# Minibinder variants against small ribosomal subunit protein bS6

The target was small ribosomal subunit protein bS6 from Bacteria candidate phyla.

Target sequence: MNAYETVIILDPATDDAGLETEIQKVSELIKQQGGETVNVERWGRRKMAYPLNKRHDGNYLCIQFNAPAGAPKALDRICRLNENVVRHLIIKGHIATTTPVPVEAVPVESKAPAKGSE

Starting binder sequence: GYPPYFDEEDLLEVMVIYLMRIDPEAGEALQEYFQNGGEFPEDFSLELLEADEDEDRSYRVYRIRFKDKTYIFRFYVEEDDDGELEEYLEIEQQ

A model of the two together, with the target as the first chain:
């Protein structure tokens, strides 16, 4: 069992139902590989650092999971075959970061730049 | 070979994504630099420190400096005992 994290960038037009479908595909694959999904983060529509085919946006998912060593290759294959996946990354480890601030959890009060109104 | 596991655009996306989580201001600066051709901030730099690739492994090490902070991103691809490629990312703040 190894810890993995994948960032999957979907077509920006993907709606909530489509997003759930993609999450379920990944989670089922992880389970088939003998793993378990630990966390799913929906980062929403975001700009990409490098545009693809004149598109600058993608709809981002980050999925943390534990699985045997063969799971990343299986996941890579389904992502490459999936026309809705614009770009994907699979990384060993769960990257230790400060938790992204949820919209509702940490109001921007006194320390925010002028743009961070609450 | 199998250098495609280090498609440079993918590595740059990873760096923006994870820098946004660690230091949102630095992450936004990096994203604007790549996307909009914005002016390079005086206190921002991105350097490729190391790059190596052979049949069994590849790695790249990037250094990002922003204001008084330094971040090291280490990307590794190694072949496991079954011949499968595994990717690793290590992030260090100095």
């Amino acid at each position: 069992m190894n810890a993995y994290e994948t960032v999957i960038i979907l077509d920006p037009a993907t709606d909530d139902a489509g997003l759930e479908t993609e999450i379920q595909k990944v989670s089922e694959l992880i389970k088939q590989q003998g793993g378990e999904t630990v966390n799913v983060e929906r980062w929403g529509r975001r700009k990409m650092a490098y545009p693809l085919n004149k598109r600058h946006d993608g709809n981002y998912l980050c999925i943390q999971f534990n699985a045997p060593a063969g799971a990343p290759k299986a996941l890579d294959r389904i992502c490459r075959l999936n026309e809705n996946v614009v770009r994907h990354l699979i990384i060993k480890g769960h990257i230790a970061t400060t938790t992204p601030v949820p919209v509702e959890a940490v109001p921007v009060e006194s320390k925010a730049p002028a743009k961070g109104s609450e | 070979g199998y250098p495609p596991y280090f498609d440079e655009e993918d590595l740059l996306e990873v760096m923006v994504i994870y820098l946004m989580r660690i230091d949102p201001e630095a992450g936004e600066a990096l994203q604007e630099y790549f996307q909009n051709g914005g002016e390079f901030p005086e206190d921002f730099s991105l350097e490729l420190l190391e790059a190596d690739e052979d049949e069994d492994r590849s790695y790249r090490v990037y250094r990002i400096r922003f204001k008084d902070k330094t971040y090291i991103f280490r990307f590794y691809v190694e072949e496991d005992d079954d011949g499968e490629l595994e990717e690793y990312l290590e992030i260090e703040q100095q």

All structures and binding effects here were computed rather than measured, and may be mistaken.

Variant 1. The binder changes F34->V + E84->Q + Y88->D were disfavored by the calculation. In the parent sequence, F34 in helix 2 lay against target A49 and Y50, while in strand 4, E84 formed a salt bridge with target K73 and Y88 rested on target K92. Two aromatic rings and that charge pair were removed together. The variant could not be placed reliably on the target, and no single change could be blamed.

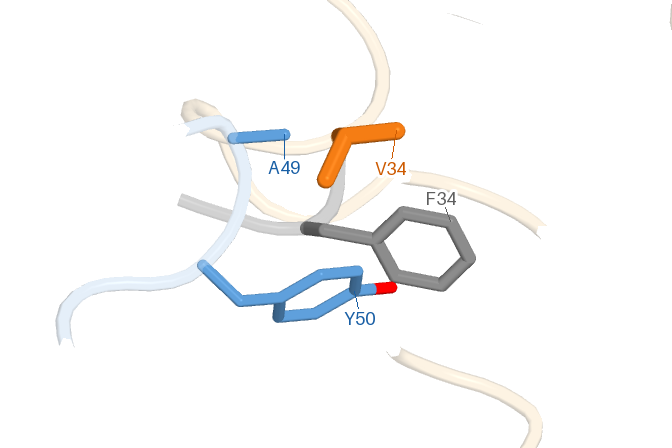
F34->V near target A49 and Y50, with the old side chain gray, the new one orange and target residues blue. The close-ups each come from a single predicted structure, whose polar contacts are dashed; a bond that most other predictions lack is treated as absent in the text.

Variant 2. On its own, E84->Y was neither favored nor disfavored. The binder shifted, trading the salt bridge to target K73 for ring contacts with P72 and D76 on the same target helix. The exchange seems to have been roughly even, and the parent sequence was kept.

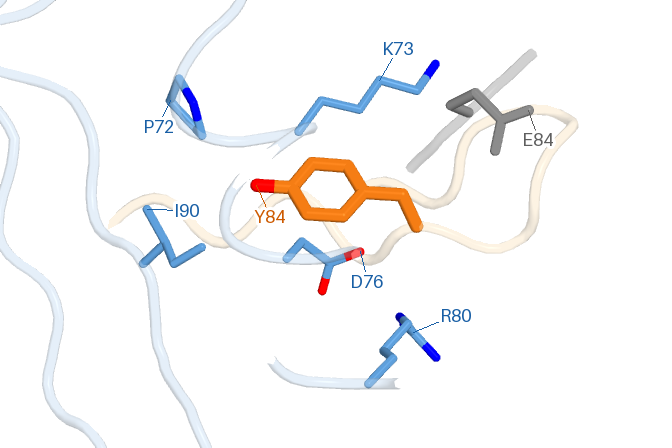
E84->Y among target P72, K73, D76, R80 and I90, with the old binder overlaid on the new pose.

Variant 3. L12->Y + I91->V made little difference to the calculation and was not retained. Binder position 12 in helix 1 still touched target Y50, and position 91 in strand 4 still touched target I95. Both spots appeared tolerant of a different side-chain size.

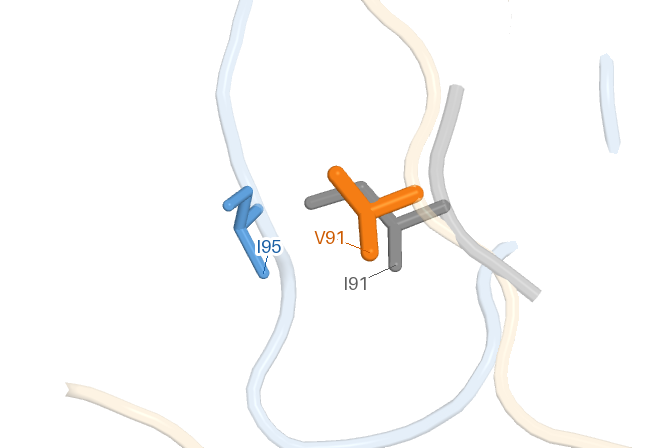
I91->V beside target I95, with the old binder overlaid on the new pose.

Variant 4. The calculation disfavored E9->D + I22->W + E87->D. In helix 1, E9 had contacted target Y50 and paired with target R87, and I22 had touched target T97. In strand 4, E87 had made a backbone hydrogen bond with target K92. With two acids shortened and a bulky ring added, no dependable pose emerged, leaving the cause unresolved.

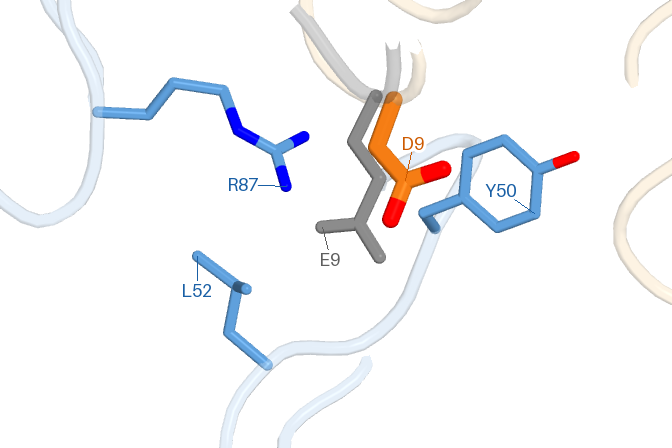
E9->D near target Y50, L52 and R87, with the variant overlaid on the earlier pose.

Variant 5. The single change L89->K was disfavored. The binder's leucine in strand 4 had nestled against target I91 and I95, whereas the lysine variant gave no trustworthy complex. A charged group was probably a poor match for this nonpolar patch.

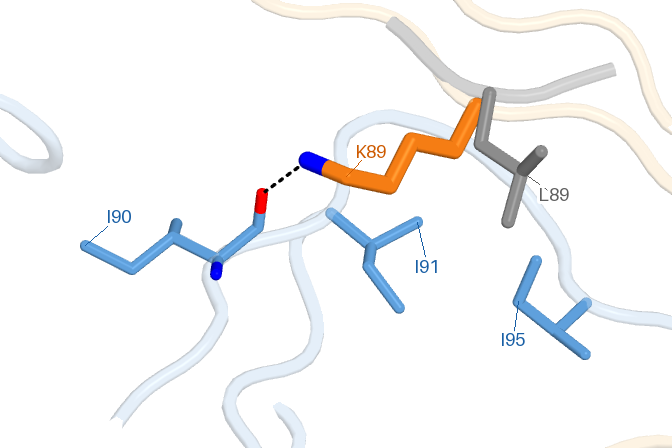
L89->K near target I90, I91 and I95.

Variant 6. E9->G + Y88->F + L89->V was disfavored by the calculation. It removed the acid that paired with target R87, took the hydroxyl off the ring beside target K92, and shortened the side chain facing target I91 and I95. Reduced coverage of those isoleucines may have mattered, but the pose was too uncertain to tell.

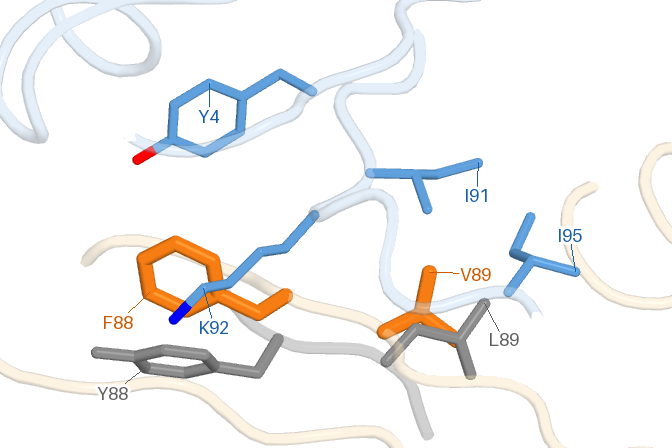
L89->V and Y88->F near target Y4, I91, K92 and I95.

Variant 7. For E13->A + Q35->N + L89->H, the calculation was unfavorable. Binder E13 in helix 1 had hydrogen-bonded to the backbone of target A49 and Y50 and to target Y60, and had paired with target R87. An alanine side chain can do none of this. Q35 in helix 2, which had reached the backbone of target M48, was shortened, and position 89 became more polar. No reliable complex was obtained, and any of the three could have contributed.

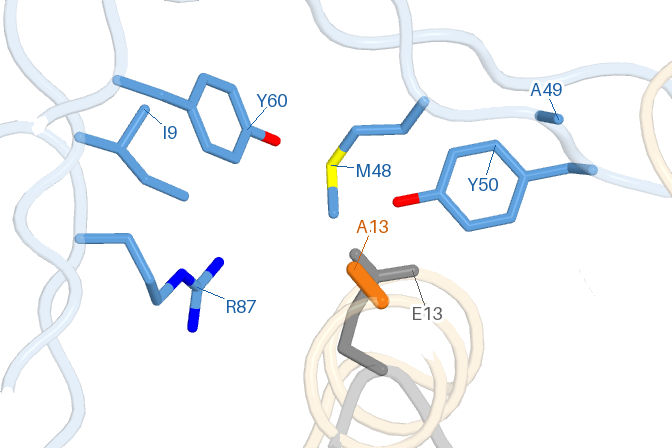
E13->A near target I9, M48, A49, Y50, Y60 and R87.

Variant 8. L12->A + E50->L + E84->Y was favored by the calculation and became the parent sequence. In a shifted pose, Y84 gave up the salt bridge but lay across target P72, K73 and D76. A12 still touched target Y50, and position 50 in strand 1 had no lasting target contact before or after. Since E84->Y alone had been neutral, the gain apparently needed at least one of its companions.

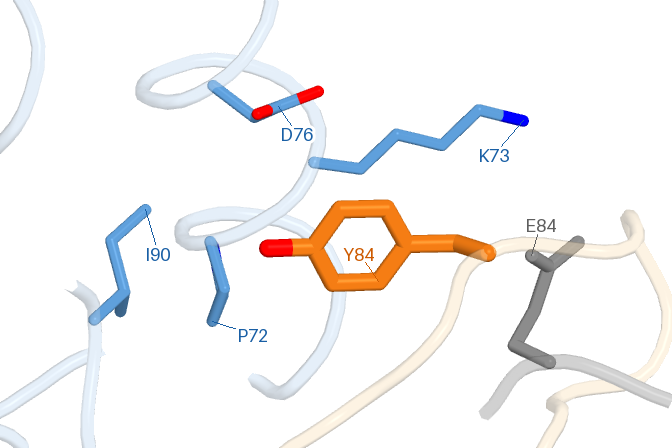
E84->Y among target P72, K73, D76 and I90, with the old binder overlaid on the new pose.

Variant 9. The calculation favored E9->G + E87->K, and both changes were carried forward. G9 lost the salt bridge to target R87 and only grazed that residue and target Y50. Binder K87 kept the backbone hydrogen bond to target K92, which needs no particular side chain. These contacts did not explain the gain, but they showed that the acid at position 9 was dispensable here.

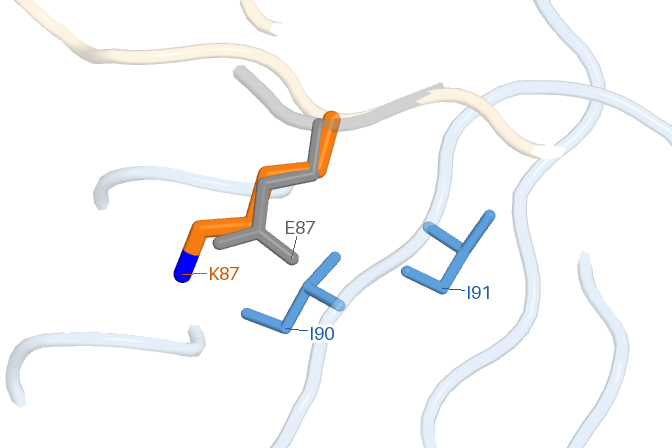
E87->K near target I90 and I91.

Variant 10. D10->E + E86->K was strongly disfavored. In helix 1, the longer E10 still touched target L89 but no longer paired with target R87. In strand 4, K86 lost the salt bridge to target K92 and made no lasting contact. Losing both charge pairs, and bringing like charges together, plausibly accounted for the large setback.

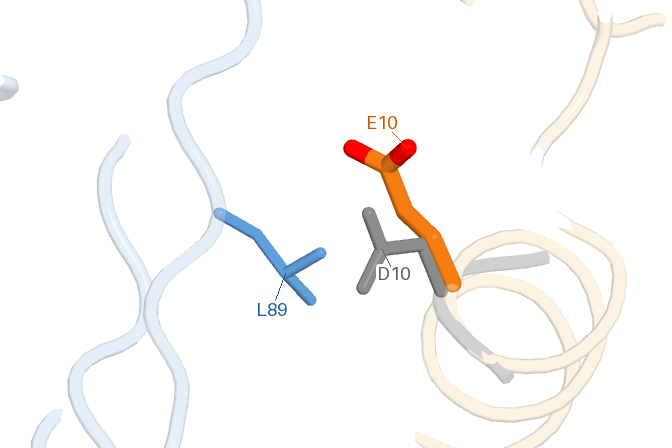
D10->E beside target L89, with the old binder overlaid on the new pose.

Variant 11. The calculation was indifferent to V16->A + Y18->R + Q31->L, so the parent sequence stayed. In helix 1, A16 lost touch with target A49, and R18 made a salt bridge to target E5 in place of tyrosine's hydrogen bond to E5 and its contacts with E5 and I95. In helix 2, L31 gave up a hydrogen bond to the target K47 backbone and met A49 instead. Gains and losses may have cancelled as the binder moved.

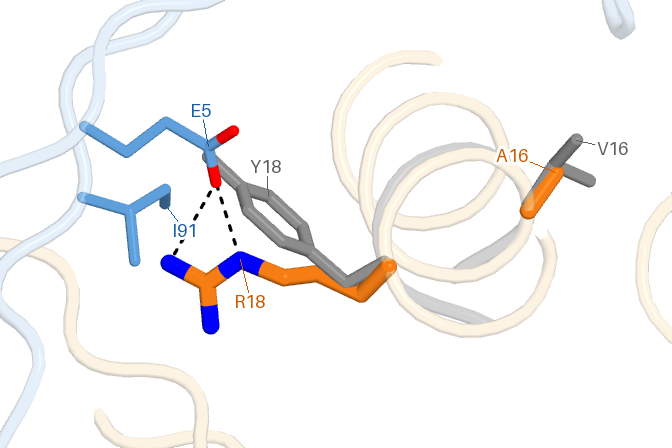
Y18->R and V16->A with target E5 and I91, the old binder overlaid on the new pose.

Variant 12. M20->E was favored and entered the parent sequence. The methionine in helix 1 had only brushed target R46, whereas glutamate formed a salt bridge with it. That pairing was the likeliest source of the gain, though the pose also shifted and target R87 exchanged binder E13 for D7 as a partner.

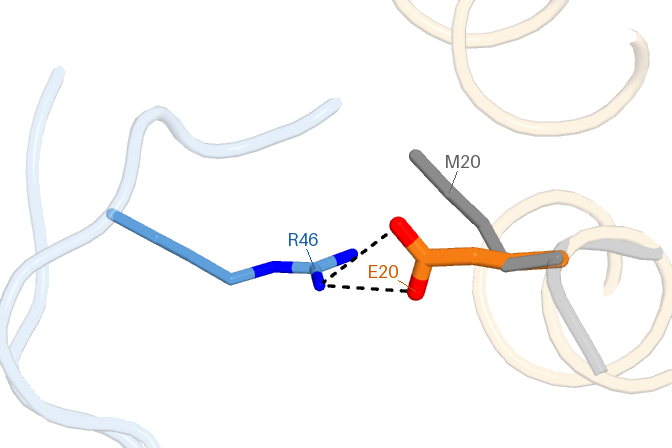
M20->E beside target R46, with the old binder overlaid on the new pose.

Variant 13. G9->I + L49->M + E86->R was heavily disfavored by the calculation. Binder I9 added contacts with target Y50 and R87, and position 49 in strand 1 still made no lasting target contact. R86 lost both the salt bridge to target K92 and a hydrogen bond to target Y4. Together with variant 10, this suggested that a positive charge suited position 86 poorly, although neither variant isolated it.

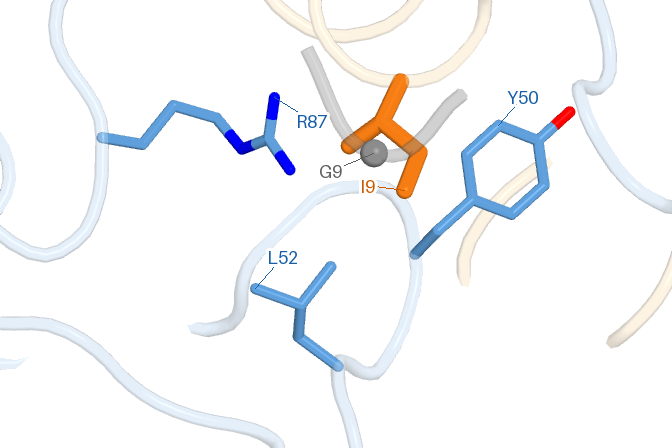
G9->I near target Y50, L52 and R87.

Variant 14. V14->L + R65->T + I91->V came out about level with the parent sequence and was dropped. L14 in helix 1 extended its reach from target L89 to target I91 as well. Binder positions 65, in strand 2, and 91 had little or no target contact either way. The extra nonpolar contact brought no evident net benefit.

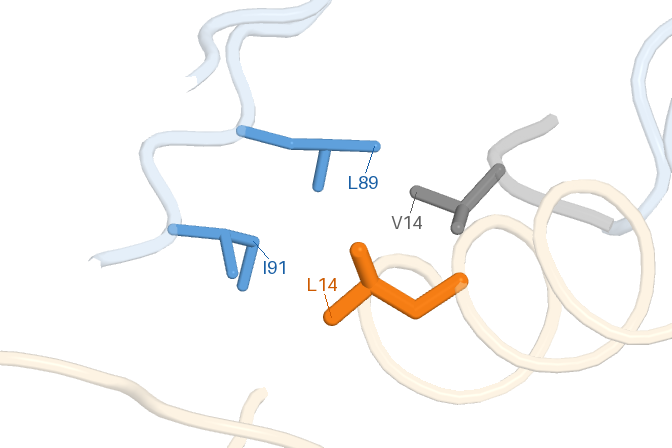
V14->L beside target L89 and I91.

Variant 15. The calculation strongly disfavored E13->Q. Glutamine kept hydrogen bonds to target Y60 and the A49 backbone and gained one to target R87, but lost the bond to the Y50 backbone and the contact with M48. A carboxylate can accept hydrogen bonds through both oxygens, whereas an amide replaces one with a donor. The target loop therefore appeared to need the acid, even over a side chain of nearly identical shape.

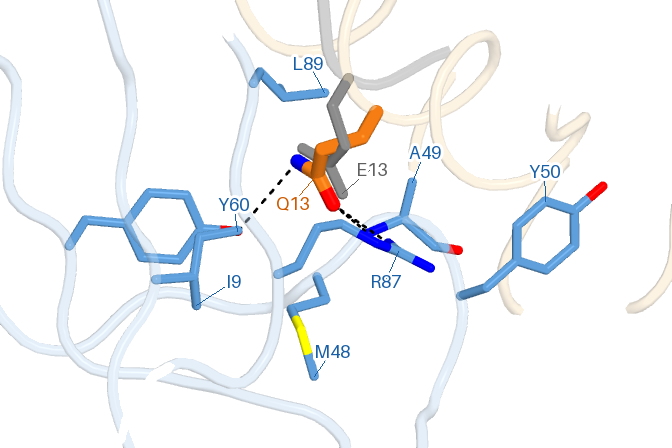
E13->Q among target I9, M48, A49, Y50, Y60, R87 and L89.

Variant 16. A12->L + R63->Y + Y84->E was neutral in the calculation and was not adopted. Position 12 still met target Y50, and position 63 in strand 2 had no lasting target contact. E84 moved to target A69 and G70, while binder Y2 took over the P72, K73 and D76 surface. One tyrosine may have compensated for the other.

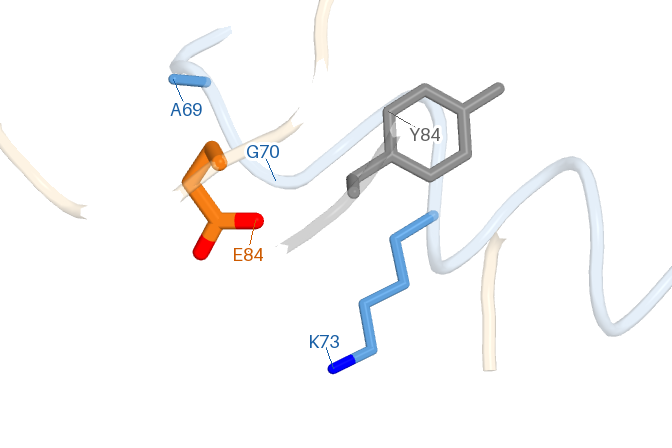
Y84->E near target A69, G70 and K73, with the old binder overlaid on the new pose.

Variant 17. D10->M + E13->W + E92->K was disfavored. M10 touched target R87 but could not form a salt bridge, and position 92 in strand 4 lost its faint contacts with the target's tail. W13 spread over target V7, I9, Y60, R87, H88 and L89 and still bonded to Y60, but no longer held the A49 and Y50 backbone. Broader contact apparently did not make up for the lost polar interactions.

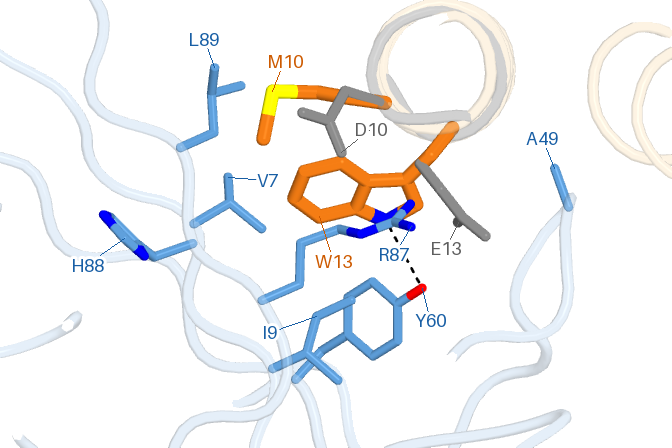
E13->W and D10->M among target V7, I9, A49, Y60, R87, H88 and L89, with the old binder overlaid on the new pose.

Variant 18. Y18->M + L48->F + R74->K was disfavored by the calculation. M18 kept contact with target I95 but lost target I91 and the hydrogen bond to target E5. Binder positions 48 and 74, in strands 1 and 3, made no lasting target contact. Losing the partner for E5, a role arginine had filled in variant 11, was a plausible cause, though effects on the binder's fold could not be excluded.

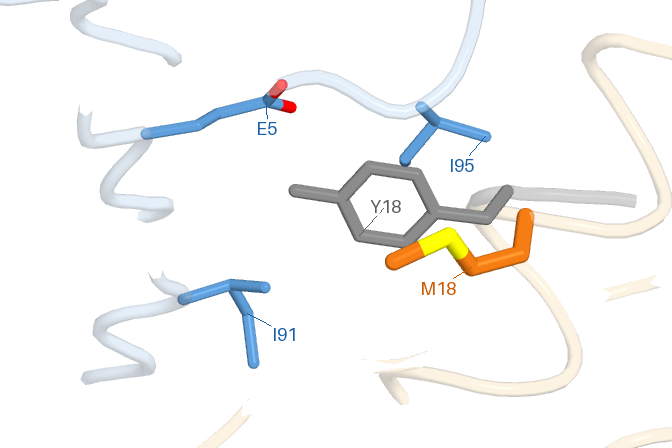
Y18->M near target E5, I91 and I95.

Variant 19. The calculation favored Q31->L + Q35->R + E90->N, which became the parent sequence. L31 traded its hydrogen bond to the target K47 backbone for nonpolar contact with K47, while still touching A49. The longer R35 lay along the same two residues, kept the bond to the target M48 backbone and added one to the H56 backbone. Position 90 in strand 4 had no lasting target contact. A closer fit of helix 2 to this loop may explain the gain, but the changes were not separated.

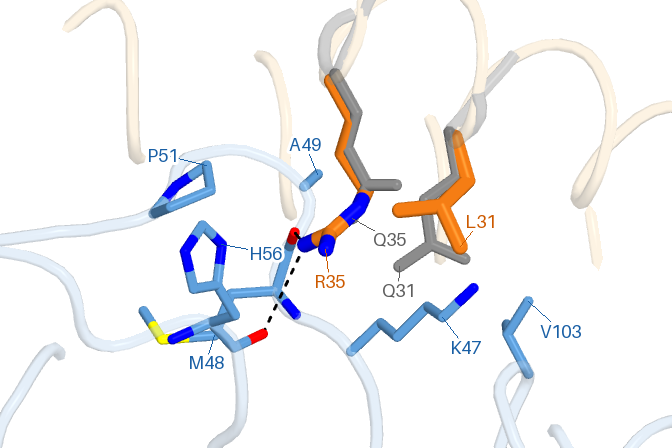
Q35->R and Q31->L with target K47, M48, A49, P51, H56 and V103, the old binder overlaid on the new pose.

Variant 19 was the best design overall, strongly favored over the start and with a confidently predicted interface.

Final binder sequence: GYPPYFDEGDLAEVMVIYLERIDPEAGEALLEYFRNGGEFPEDFSLELLLADEDEDRSYRVYRIRFKDKTYIFRFYVEEDDDGYLEKYLNIEQQ

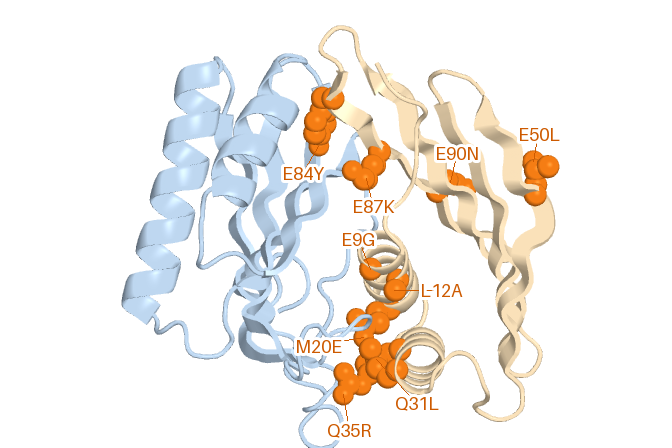
The final complex, with the target pale blue, the binder pale orange and side chains that differ from the start as orange spheres.

In helix 1, the predictions favored glutamate at binder position 13, bonded to target Y60 and the A49 and Y50 backbone, and another at position 20 facing target R46. The preferred designs also had aspartate at 10 for target R87, a hydrogen-bond donor at 18 for target E5, and nonpolar side chains at 14 and 17 against the target's sheet. In helix 2, they ended with L31, F34 and R35 along the target's K47 to A49 stretch. In strand 4, they kept an acid at 86 and a backbone bond at 87 for target K92, and leucine at 89 for target I91. Binder positions 12, 84 and 91 were more forgiving.

The changes the predictions argued against most directly were glutamine at 13 and lysine at 89. On evidence from combined changes, they also discouraged a positive charge at 86, replacing D10, and a purely nonpolar side chain at 18.